# Reading an Antibody Interface: Pandoraea Cupin

Target, cupin from Pandoraea: MSENMRLSTPDDRRRDDPHCERVPNPVDTPASRASGESLDIEIRVMRQGEQLWRDAGTTGEEVAAVVDGEFTIEAADERYRLSRAEGIIIPPGEARRWTCETSRGTLYRVVNRSALGATGHDVADAASEGARS

Starting design, an antibody Fv (HC is the heavy chain, LC the light chain, each numbered sequentially): VH: DVQLQESGPSLVKPSQTLSLTCSVTGDAFIYMSWSWIRKFPGNRLEYMGYVDYEGDAVYNPSLKSRISITRDTSKNQYYLDLNSVTTEDTATYYCANSSPLYWGQGTLVTVSA VL: DIVLTQSPATLSVTPGNSVSLSCRASQSITEFLHWYQQKSHESPRLLIKYASTLESGIPSRFRGRGRGTRFRLSINSVETEDFGMYFCQQRKQRIYTFGGGTKLEIK

Folding the sequences together gives this model.
């Protein structure tokens, strides 16, 4: 019995229903981004010597993988050179620097916003206000 | 290959604003992050700052009140403005990528009356 | 800021001999130090990344070592094209600083 039971018409769904967020290949742009409930995703194309910096305390836990080329990642006083298919998990709150080492590279980054957001002052203030107000 | 060319005045009077342009050519890719570095007489190098990928500038604290680094991605150009110059700002000015790995040829700017 | 002190300021050498240049940091920068060469009328060229990693295309006679606050650049059997200025650069912080340079000149 068949696997064709999926609902596929857009008109059958309410606006508020859960839905997928696509992260398309960056075409004619250096980056493609999407955000879900707890994750921010970025596919970034970089050229040799370009770098991405994030200050301490600004970025949650990050999972990243090299899609193409080679990158150096500096975080938590550690340094790694990653090639295609290799990845890293960067702890929340750590400052980090990605550097593209090859003429071109593609980096897939996923940042968990909930971990940092849960420790951010706005989230903490909202939880306190809700409990008391 | 990526090619970087600095342009702007070679002579600036004290108290004026020094304005330089870095043009990036040789690649259709739009570069989002570039930096400026200067070399003083006597061979001392100073990293002045950069515009980051998001277009936000990061400056050497010694220059923060006088410096502006901006970009125009439609022209693949990067700009340095340094206000209220003195003779101590006489230097060779380089644009470079953010590592830096690629450096421009450098342009000598003399500050004198 | 992190201050880098290079020594000697000038180093005279006969081609074929080996030399070593020093860079000292005012606080630990782990291995986050690069070395640059600048010949007359040229832009700086990256030689060594992260204290000891040779940049692509740089001759193997160049060698870097060090960690923490003390770093050295060695050139085994100096060649005539090696004369010029050498700078160390820290990248521990977002705003880089450079050493004052060592001039390598013919004896």
């Amino acid at each position: 019995m068949s696997e064709n039971m999926r609902l596929s018409t857009p008109d059958d769904r309410r606006r508020d229903d859960p839905h997928c967020e696509r992260v398309p290949n960056p075409v004619d742009t250096p980056a493609s981004r999407a955000s879900g409930e707890s994750l921010d995703i970025e596919i970034r194309v970089m050229r040799q010597g370009e770098q991405l910096w994030r200050d301490a305390g600004t970025t949650g836990e990050e999972v990243a993988a090299v899609v193409d080329g080679e990158f150096t990642i500096e975080a938590a006083d550690e340094r790694y050179r990653l090639s295609r298919a290799e990845g890293i998990i960067i702890p929340p709150g750590e400052a980090r620097r990605w550097t593209c080492e090859t003429s071109r590279g593609t980096l897939y980054r996923v940042v968990n916003r909930s971990a940092l957001g849960a420790t951010g002052h706005d989230v903490a203030d909202a939880a306190s206000e809700g409990a008391r107000s | 290959d990526v090619q970087l060319q600095e342009s702007g005045p070679s002579l600036v009077k004290p108290s004026q604003t020094l304005s330089l342009t870095c043009s990036v050519t040789g690649d259709a890719f739009i570069y989002m992050s570039w930096s400026w570095i200067r070399k003083f007489p006597g061979n001392r190098l100073e990293y002045m700052g950069y515009v980051d990928y998001e277009g936000d500038a990061v400056y050497n604290p010694s220059l923060k009140s006088r410096i502006s680094i901006t970009r125009d991605t439609s022209k693949n150009q990067y700009y340095l403005d340094l206000n209220s110059v003195t003779t101590e700002d006489t230097a060779t000015y380089y644009c470079a990528n953010s590592s830096p790995l690629y450096w421009g040829q450098g342009t000598l700017v003399t500050v004198s009356a | 800021d992190i201050v880098l002190t290079q020594s000697p300021a000038t180093l005279s050498v006969t081609p074929g001999n080996s030399v070593s240049l020093s860079c000292r940091a005012s606080q630990s920068i782990t291995e986050f130090l690069h070395w640059y060469q600048q010949k007359s009328h040229e832009s700086p060229r990256l030689l060594i990344k992260y204290a000891s990693t040779l940049e692509s295309g740089i001759p193997s006679r160049f060698r870097g070592r060090g960690r923490g606050t003390r770093f050295r650049l060695s050139i085994n059997s100096v060649e005539t094209e090696d004369f010029g200025m050498y700078f160390c650069q820290q990248r521990k912080q977002r705003i880089y600083t450079f050493g004052g340079g060592t001039k390598l000149e013919i004896k």

Every structure and outcome below is computed from modelled interfaces; none is measured in an experiment.

## 1. LC positions 92 and 94

Would the design with aspartate in place of LC Lys92 and isoleucine in place of LC Arg94 be a stronger or a weaker candidate for binding the target? Both residues sit in CDR-L3. In the starting design, which is the first working design, Lys92 forms a salt bridge with target Asp77. Arg94 packs against target Trp53 and pairs with target Asp55.

Result: Much weaker, it is predicted. The model finds no reliable pose, so there are no new contacts to read. A likely reason is charge: both edits remove a positive side chain that faces a target acid. The working design is unchanged.

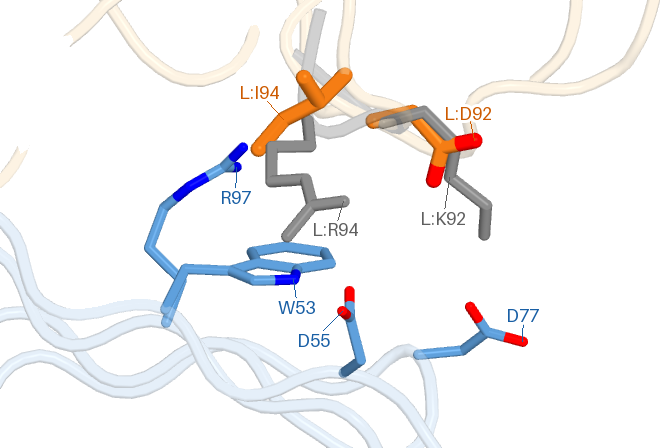
Close-up of aspartate in place of LC Lys92 and isoleucine in place of LC Arg94, laid onto the earlier pose: old side chains gray, new ones orange, target Trp53, Asp55, Asp77 and Arg97 blue. Each close-up shows one of several predicted models, with close polar atoms joined by dashes; the text counts only contacts that most of the models share.

## 2. LC positions 53 and 94

Label the design with tryptophan in place of LC Thr53 and tyrosine in place of LC Arg94 as gain, loss, or neutral with respect to predicted binding. Thr53, in CDR-L2, only grazes target Arg79. Arg94 has the same two partners as before, Trp53 and Asp55.

Result: Loss, and a large one, by prediction. Again no trustworthy pose emerges. Tyrosine could still stack on Trp53 but has no charge for Asp55, which may matter; the bulky Trp53 on the LC could equally be at fault. Neither edit is kept.

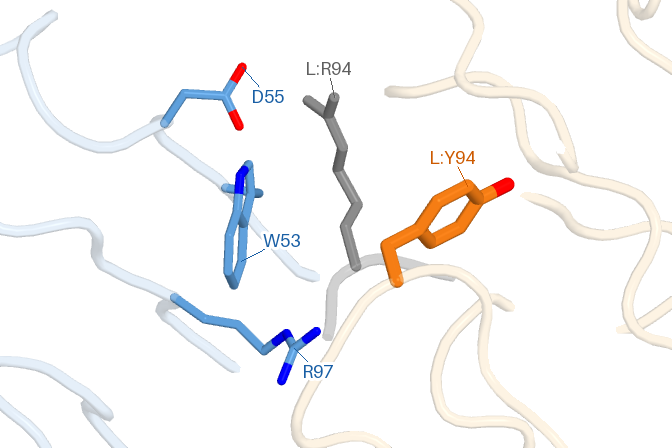
Close-up of tyrosine in place of LC Arg94, laid onto the earlier pose, with target Trp53, Asp55 and Arg97.

## 3. HC position 99 and LC position 91

What do alanine in place of HC Ser99 and aspartate in place of LC Arg91 do to the binder's predicted affinity for the target? Ser99, in CDR-H3, hydrogen-bonds the backbone of target Gly49 and packs on it. Arg91, in CDR-L3, pairs with target Glu74 and hydrogen-bonds Thr99, but also lies close to target Arg97, a like charge.

Result: They raise it, the model predicts. Ala99 keeps only the packing on Gly49. Asp91 forms a salt bridge with Arg97 and hydrogen-bonds Gln51, while LC Lys92 now pairs with Glu74. Exchanging a repulsion for an attraction at Arg97 probably helps, though the two edits are not tested apart. Both carry forward in the new working design.

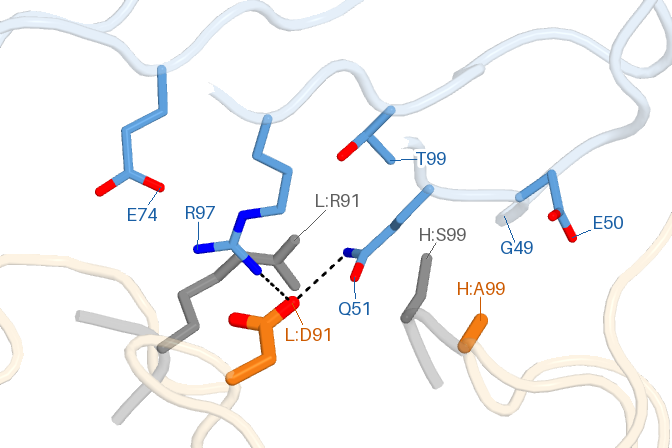
Close-up of aspartate in place of LC Arg91 and alanine in place of HC Ser99, with target Gly49, Glu50, Gln51, Glu74, Arg97 and Thr99.

## 4. HC position 31 and LC position 94

Tell me whether the design with glycine in place of HC Tyr31 and glutamine in place of LC Arg94 is predicted to gain or lose affinity for the target. Tyr31, in CDR-H1, packs against target Pro30, Val45 and Arg47. Arg94 still holds Trp53 and Asp55.

Result: It loses a great deal of affinity, by prediction, and no dependable pose remains. Glycine has no side chain to fill the space of the tyrosine ring, and glutamine has no charge for Asp55; either loss may contribute. The working design stands.

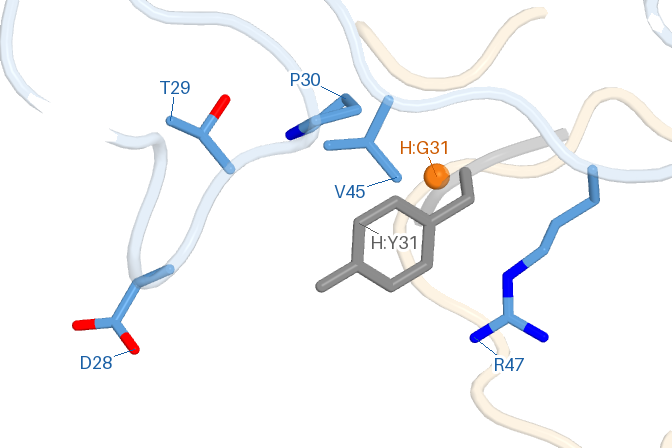
Close-up of glycine in place of HC Tyr31, with target Asp28, Thr29, Pro30, Val45 and Arg47.

## 5. HC position 52 and LC position 50

Would the design with histidine in place of HC Asp52 and serine in place of LC Tyr50 be a stronger or a weaker candidate? Asp52, in CDR-H2, has no steady target contact. Tyr50, in CDR-L2, packs on target Thr72, Arg79 and Glu101 and hydrogen-bonds Glu101.

Result: Far weaker, it is predicted. His52 just brushes target Arg44, Ser50 reaches nothing steadily, and HC Ile30 loses its packing on Pro30. Serine is probably too small to replace the tyrosine's contacts. Both edits are dropped.

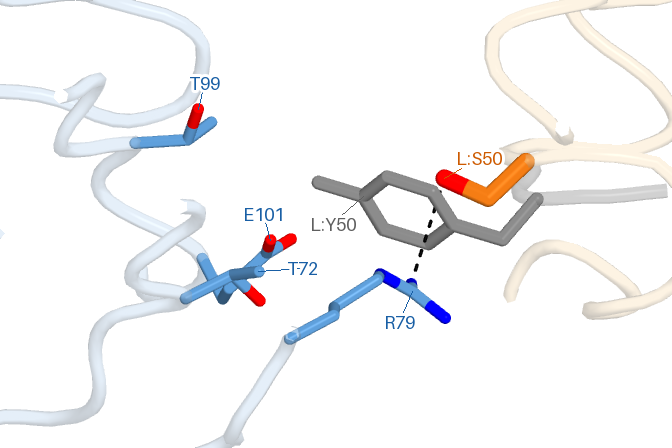
Close-up of serine in place of LC Tyr50, with target Thr72, Arg79, Thr99 and Glu101.

## 6. HC positions 33 and 57

Label the design with isoleucine in place of HC Ser33 and proline in place of HC Ala57 as gain, loss, or neutral. Ser33, in CDR-H1, hydrogen-bonds target Glu50 through both its backbone and its side chain. Ala57, in CDR-H2, has no steady contact.

Result: Loss, the model predicts. Ile33 keeps only the backbone bond, and Pro57 touches nothing steadily. HC Asn97 and Ser98 gain hydrogen bonds to Glu50, but HC Tyr53 loses one to Arg44 and LC Tyr96 loses one to Gln51. Isoleucine's lack of a polar group for Glu50 may count against it. The working design remains.

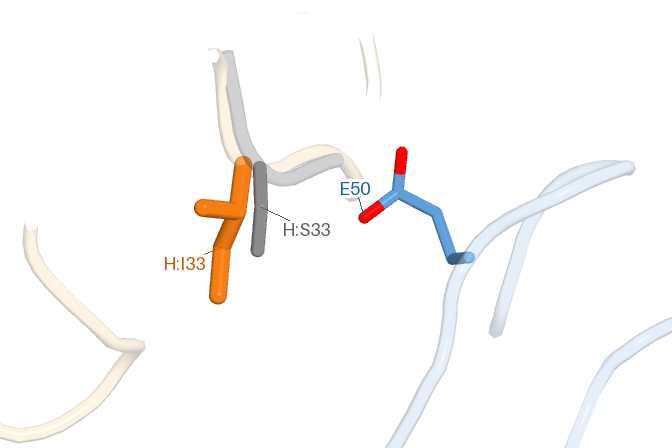
Close-up of isoleucine in place of HC Ser33, with target Glu50.

## 7. HC position 100 and LC position 91

What do leucine in place of HC Pro100 and proline in place of LC Asp91 do to the binder's predicted affinity? Pro100, in CDR-H3, makes no steady contact. Asp91 pairs with target Arg97, also bonds to it through its backbone, and hydrogen-bonds Gln51.

Result: They lower it, by prediction. Leu100 still touches nothing steadily. Pro91 keeps the backbone bond to Arg97 but, being uncharged, cannot form the salt bridge, a plausible cause. LC Tyr50, Lys92 and Tyr96 each lose a polar contact too. Asp91 stays in the working design.

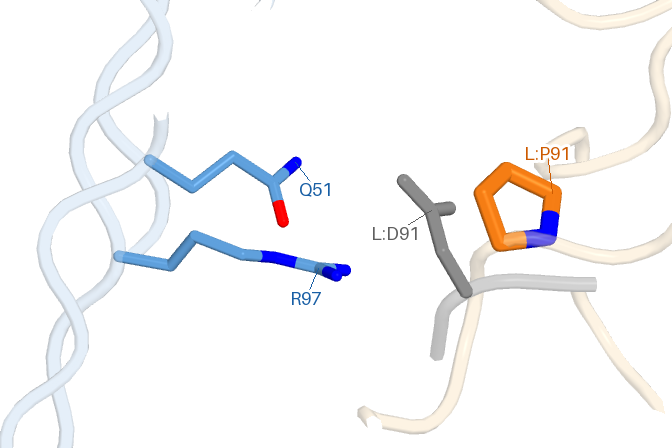
Close-up of proline in place of LC Asp91, with target Gln51 and Arg97.

## 8. HC position 33 and LC position 91

Tell me whether the design with aspartate in place of HC Ser33 and proline in place of LC Asp91 gains or loses predicted affinity. Ser33 makes its two kinds of hydrogen bond to Glu50; Asp91 holds Arg97 and Gln51.

Result: It is predicted to lose affinity. Asp33 keeps the backbone bond and packs on Glu50, but puts two negative charges side by side. Pro91 again retains only its backbone bond to Arg97. Repulsion at Glu50 and the missing salt bridge at Arg97 are both reasonable suspects. Nothing carries over.

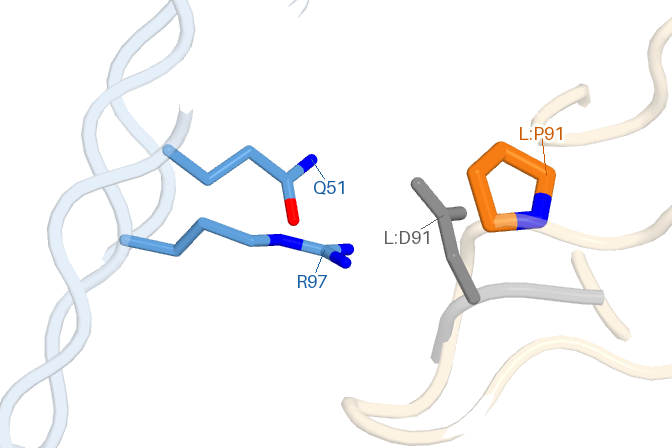
Close-up of proline in place of LC Asp91 in this second pairing, with target Gln51 and Arg97.

## 9. HC position 30 and LC position 50

Would the design with valine in place of HC Ile30 and leucine in place of LC Tyr50 be a stronger or a weaker candidate? Ile30, in CDR-H1, packs on target Thr29 and Pro30. Tyr50 covers Thr72, Arg79 and Glu101, with a hydrogen bond to the last.

Result: Much weaker, it is predicted. Val30 hardly reaches Pro30, and Leu50 keeps only Arg79. LC Tyr96 also lets go of Trp53. Leucine cannot hydrogen-bond Glu101 through its side chain, which may explain part of the drop. The working design holds its place.

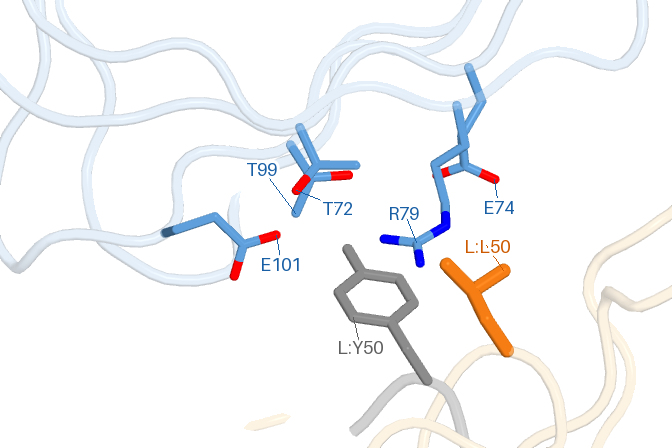
Close-up of leucine in place of LC Tyr50, with target Thr72, Glu74, Arg79, Thr99 and Glu101.

## 10. HC positions 31 and 97

Label the design with phenylalanine in place of HC Tyr31 and isoleucine in place of HC Asn97 as gain, loss, or neutral. Tyr31 packs on Pro30, Val45 and Arg47. Asn97, in CDR-H3, makes only light contact with target Gln48 and Gly49.

Result: Loss, a large one by prediction, with no pose worth trusting. The contacts do not explain it: phenylalanine keeps the aromatic ring, and Asn97 has little to lose. Both edits are set aside.

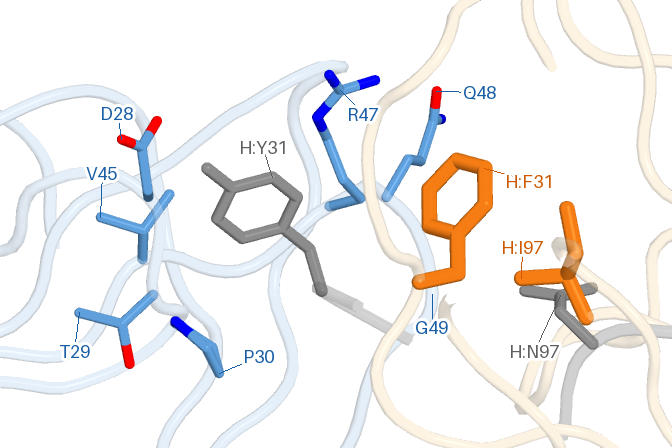
Close-up of phenylalanine in place of HC Tyr31 and isoleucine in place of HC Asn97, laid onto the earlier pose, with target Asp28, Thr29, Pro30, Val45, Arg47, Gln48 and Gly49.

## 11. HC position 53 and LC position 32

What do histidine in place of HC Tyr53 and glycine in place of LC Phe32 do to the binder's predicted affinity? Tyr53, in CDR-H2, packs on Pro30 and Arg44 and hydrogen-bonds Arg33, Glu42 and Arg44. Phe32, in CDR-L1, packs on Glu74, Arg79 and Arg97.

Result: Nothing meaningful; predicted affinity holds about steady. His53 keeps the packing and the bond to Arg44, while Gly32 touches nothing steadily. Histidine is still an aromatic ring that can hydrogen-bond, which may soften the change. With no improvement, the working design is retained.

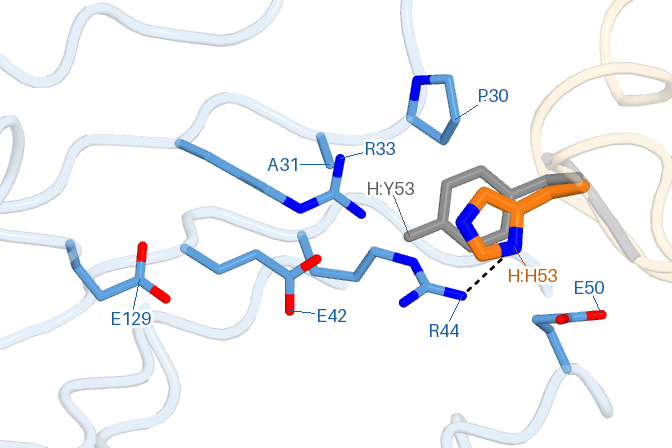
Close-up of histidine in place of HC Tyr53, with target Pro30, Ala31, Arg33, Glu42, Arg44, Glu50 and Glu129.

## 12. HC position 98 and LC position 32

Tell me whether the design with arginine in place of HC Ser98 and leucine in place of LC Phe32 gains or loses predicted affinity. Ser98, in CDR-H3, barely meets Glu50. Phe32 packs on Glu74, Arg79 and Arg97.

Result: It is predicted to gain affinity. Arg98 hydrogen-bonds and packs on target Gln51, whereas Leu32 makes only faint contact with Glu74 and Arg97. LC Lys92 and Tyr96 lose polar contacts. Arginine's longer, polar side chain may offer more to Gln51 than serine's, but the edits are not separated. Both join Ala99 and Asp91 in the new working design.

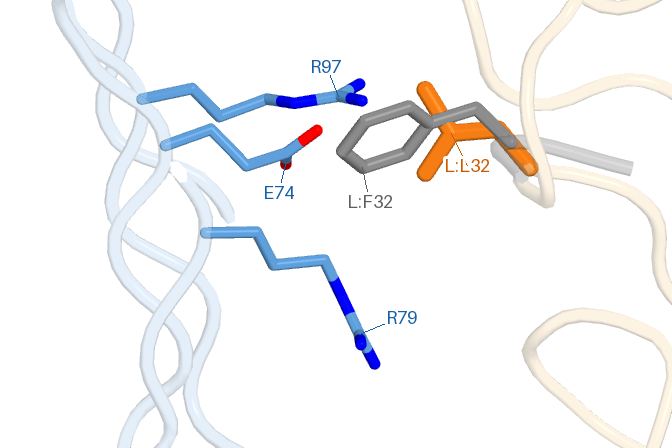
Close-up of leucine in place of LC Phe32, with target Glu74, Arg79 and Arg97.

## 13. HC position 101 and LC position 91

Would the design with tyrosine in place of HC Leu101 and threonine in place of LC Asp91 be a stronger or a weaker candidate? Leu101, in CDR-H3, packs on Gln48. Asp91 holds Arg97 and Gln51.

Result: Far weaker, it is predicted. Tyr101 packs on both Gln48 and Gly49, yet HC Arg98 loses Gln51. Thr91 keeps just the backbone bond to Arg97; its lack of charge is one likely factor. The working design does not change.

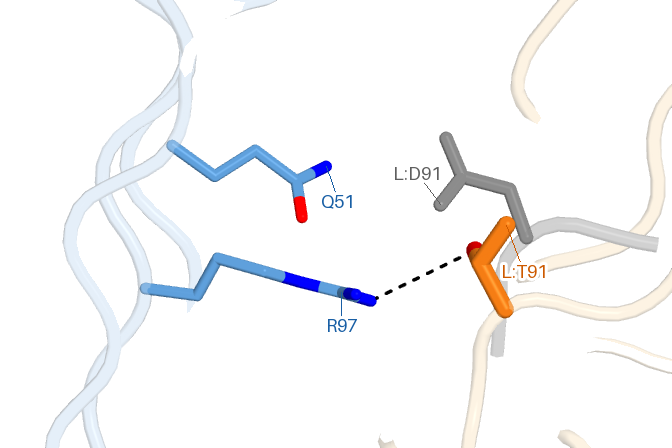
Close-up of threonine in place of LC Asp91, with target Gln51 and Arg97.

## 14. HC position 32 and LC position 49

Label the design with lysine in place of HC Met32 and tyrosine in place of LC Lys49 as gain, loss, or neutral. Met32, in CDR-H1, packs on target Arg47. Lys49, a framework residue, forms a salt bridge with target Glu101.

Result: Loss, again large by prediction, and no reliable pose is found. Lysine would bring a positive charge towards Arg47, and tyrosine gives up the charge that pairs with Glu101; either could hurt. Met32 and Lys49 stay.

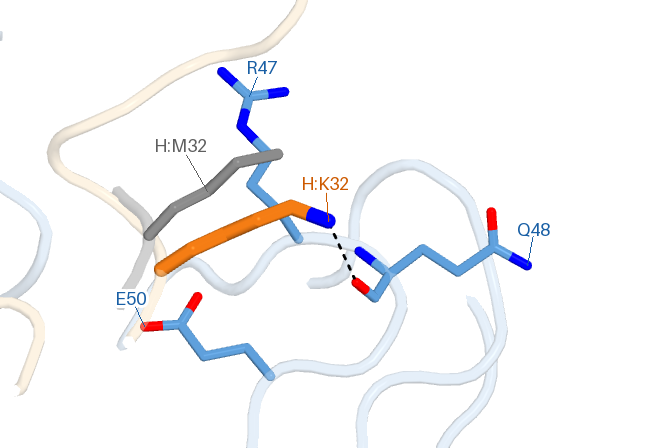
Close-up of lysine in place of HC Met32, with target Arg47, Gln48 and Glu50.

## 15. HC position 54 and LC position 92

What do tryptophan in place of HC Glu54 and phenylalanine in place of LC Lys92 do to the binder's predicted affinity? Glu54, in CDR-H2, pairs with target Arg33 and Arg44, though it also lies near Glu42. Lys92 now only skims Trp53 and Arg97.

Result: They lower it sharply, by prediction, and the pose cannot be trusted. Tryptophan has no negative charge for the two arginines, a probable contributor. The working design is kept.

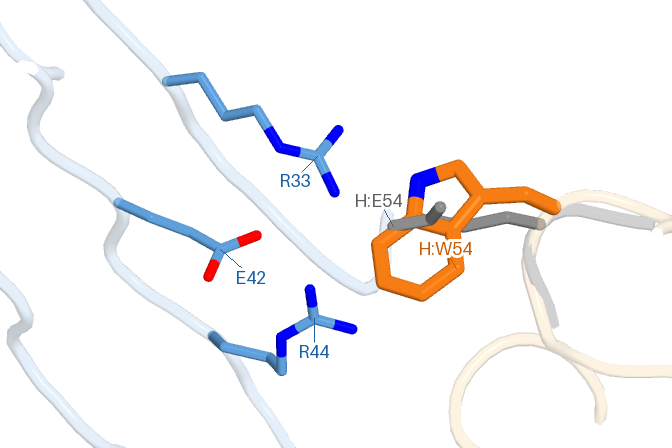
Close-up of tryptophan in place of HC Glu54, laid onto the earlier pose, with target Arg33, Glu42 and Arg44.

## 16. HC positions 31 and 97

Tell me whether the design with arginine in place of HC Tyr31 and aspartate in place of HC Asn97 gains or loses predicted affinity. Tyr31 packs on Thr29, Pro30, Val45 and Arg47; Asn97 barely touches Gln48.

Result: It is predicted to lose much of its affinity. Arg31 hydrogen-bonds the backbone of Val27 and Thr29 and still packs on Pro30 and Val45, but it leaves Arg47 and comes near Arg104, a like charge. Asp97 touches Gln48 as lightly as before. Placing a positive side chain in this arginine-bearing area may be costly. Neither edit is adopted.

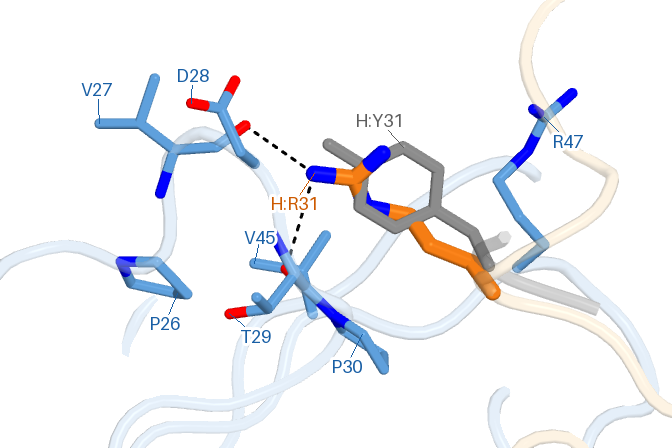
Close-up of arginine in place of HC Tyr31, with target Pro26, Val27, Asp28, Thr29, Pro30, Val45 and Arg47.

## The final design

The best design overall is the one reached in trial 12, with HC Arg98 and Ala99 and LC Leu32 and Asp91. It is predicted to be far better than the start, and its modelled interface is held with moderate confidence.

Final design: VH: DVQLQESGPSLVKPSQTLSLTCSVTGDAFIYMSWSWIRKFPGNRLEYMGYVDYEGDAVYNPSLKSRISITRDTSKNQYYLDLNSVTTEDTATYYCANRAPLYWGQGTLVTVSA VL: DIVLTQSPATLSVTPGNSVSLSCRASQSITELLHWYQQKSHESPRLLIKYASTLESGIPSRFRGRGRGTRFRLSINSVETEDFGMYFCQQDKQRIYTFGGGTKLEIK

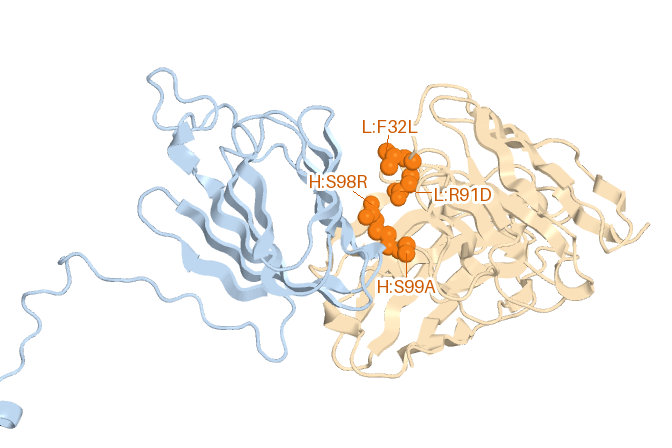
The whole final complex, target pale blue and binder pale orange, with the side chains that differ from the start as orange spheres.

## What this target wants from a binder

The predictions favor matching charge to a surface where arginines and acids alternate. LC position 91 suits an acid facing Arg97: aspartate arrives with a gain, and proline (twice) and threonine come with losses. LC position 94 favors arginine, for Trp53 and Asp55; isoleucine, tyrosine and glutamine all accompany large losses. Single trials suggest keeping HC Glu54 opposite Arg33 and Arg44, and LC Lys49 opposite Glu101.

HC position 31 favors tyrosine against Pro30, Val45 and Arg47, since glycine, phenylalanine and arginine all fare much worse. LC position 50 also favors tyrosine, over serine or leucine. HC position 33 suits a small polar residue beside Glu50, better than isoleucine or aspartate. Arginine at HC position 98 looks useful for reaching Gln51.

Other places are more forgiving. LC position 32 does not seem to need a large aromatic, and histidine at HC position 53 appears tolerable. What to avoid is like charge against like, and the loss of a charged or aromatic anchor. Every trial pairs two edits, so each lesson about a single position remains an inference.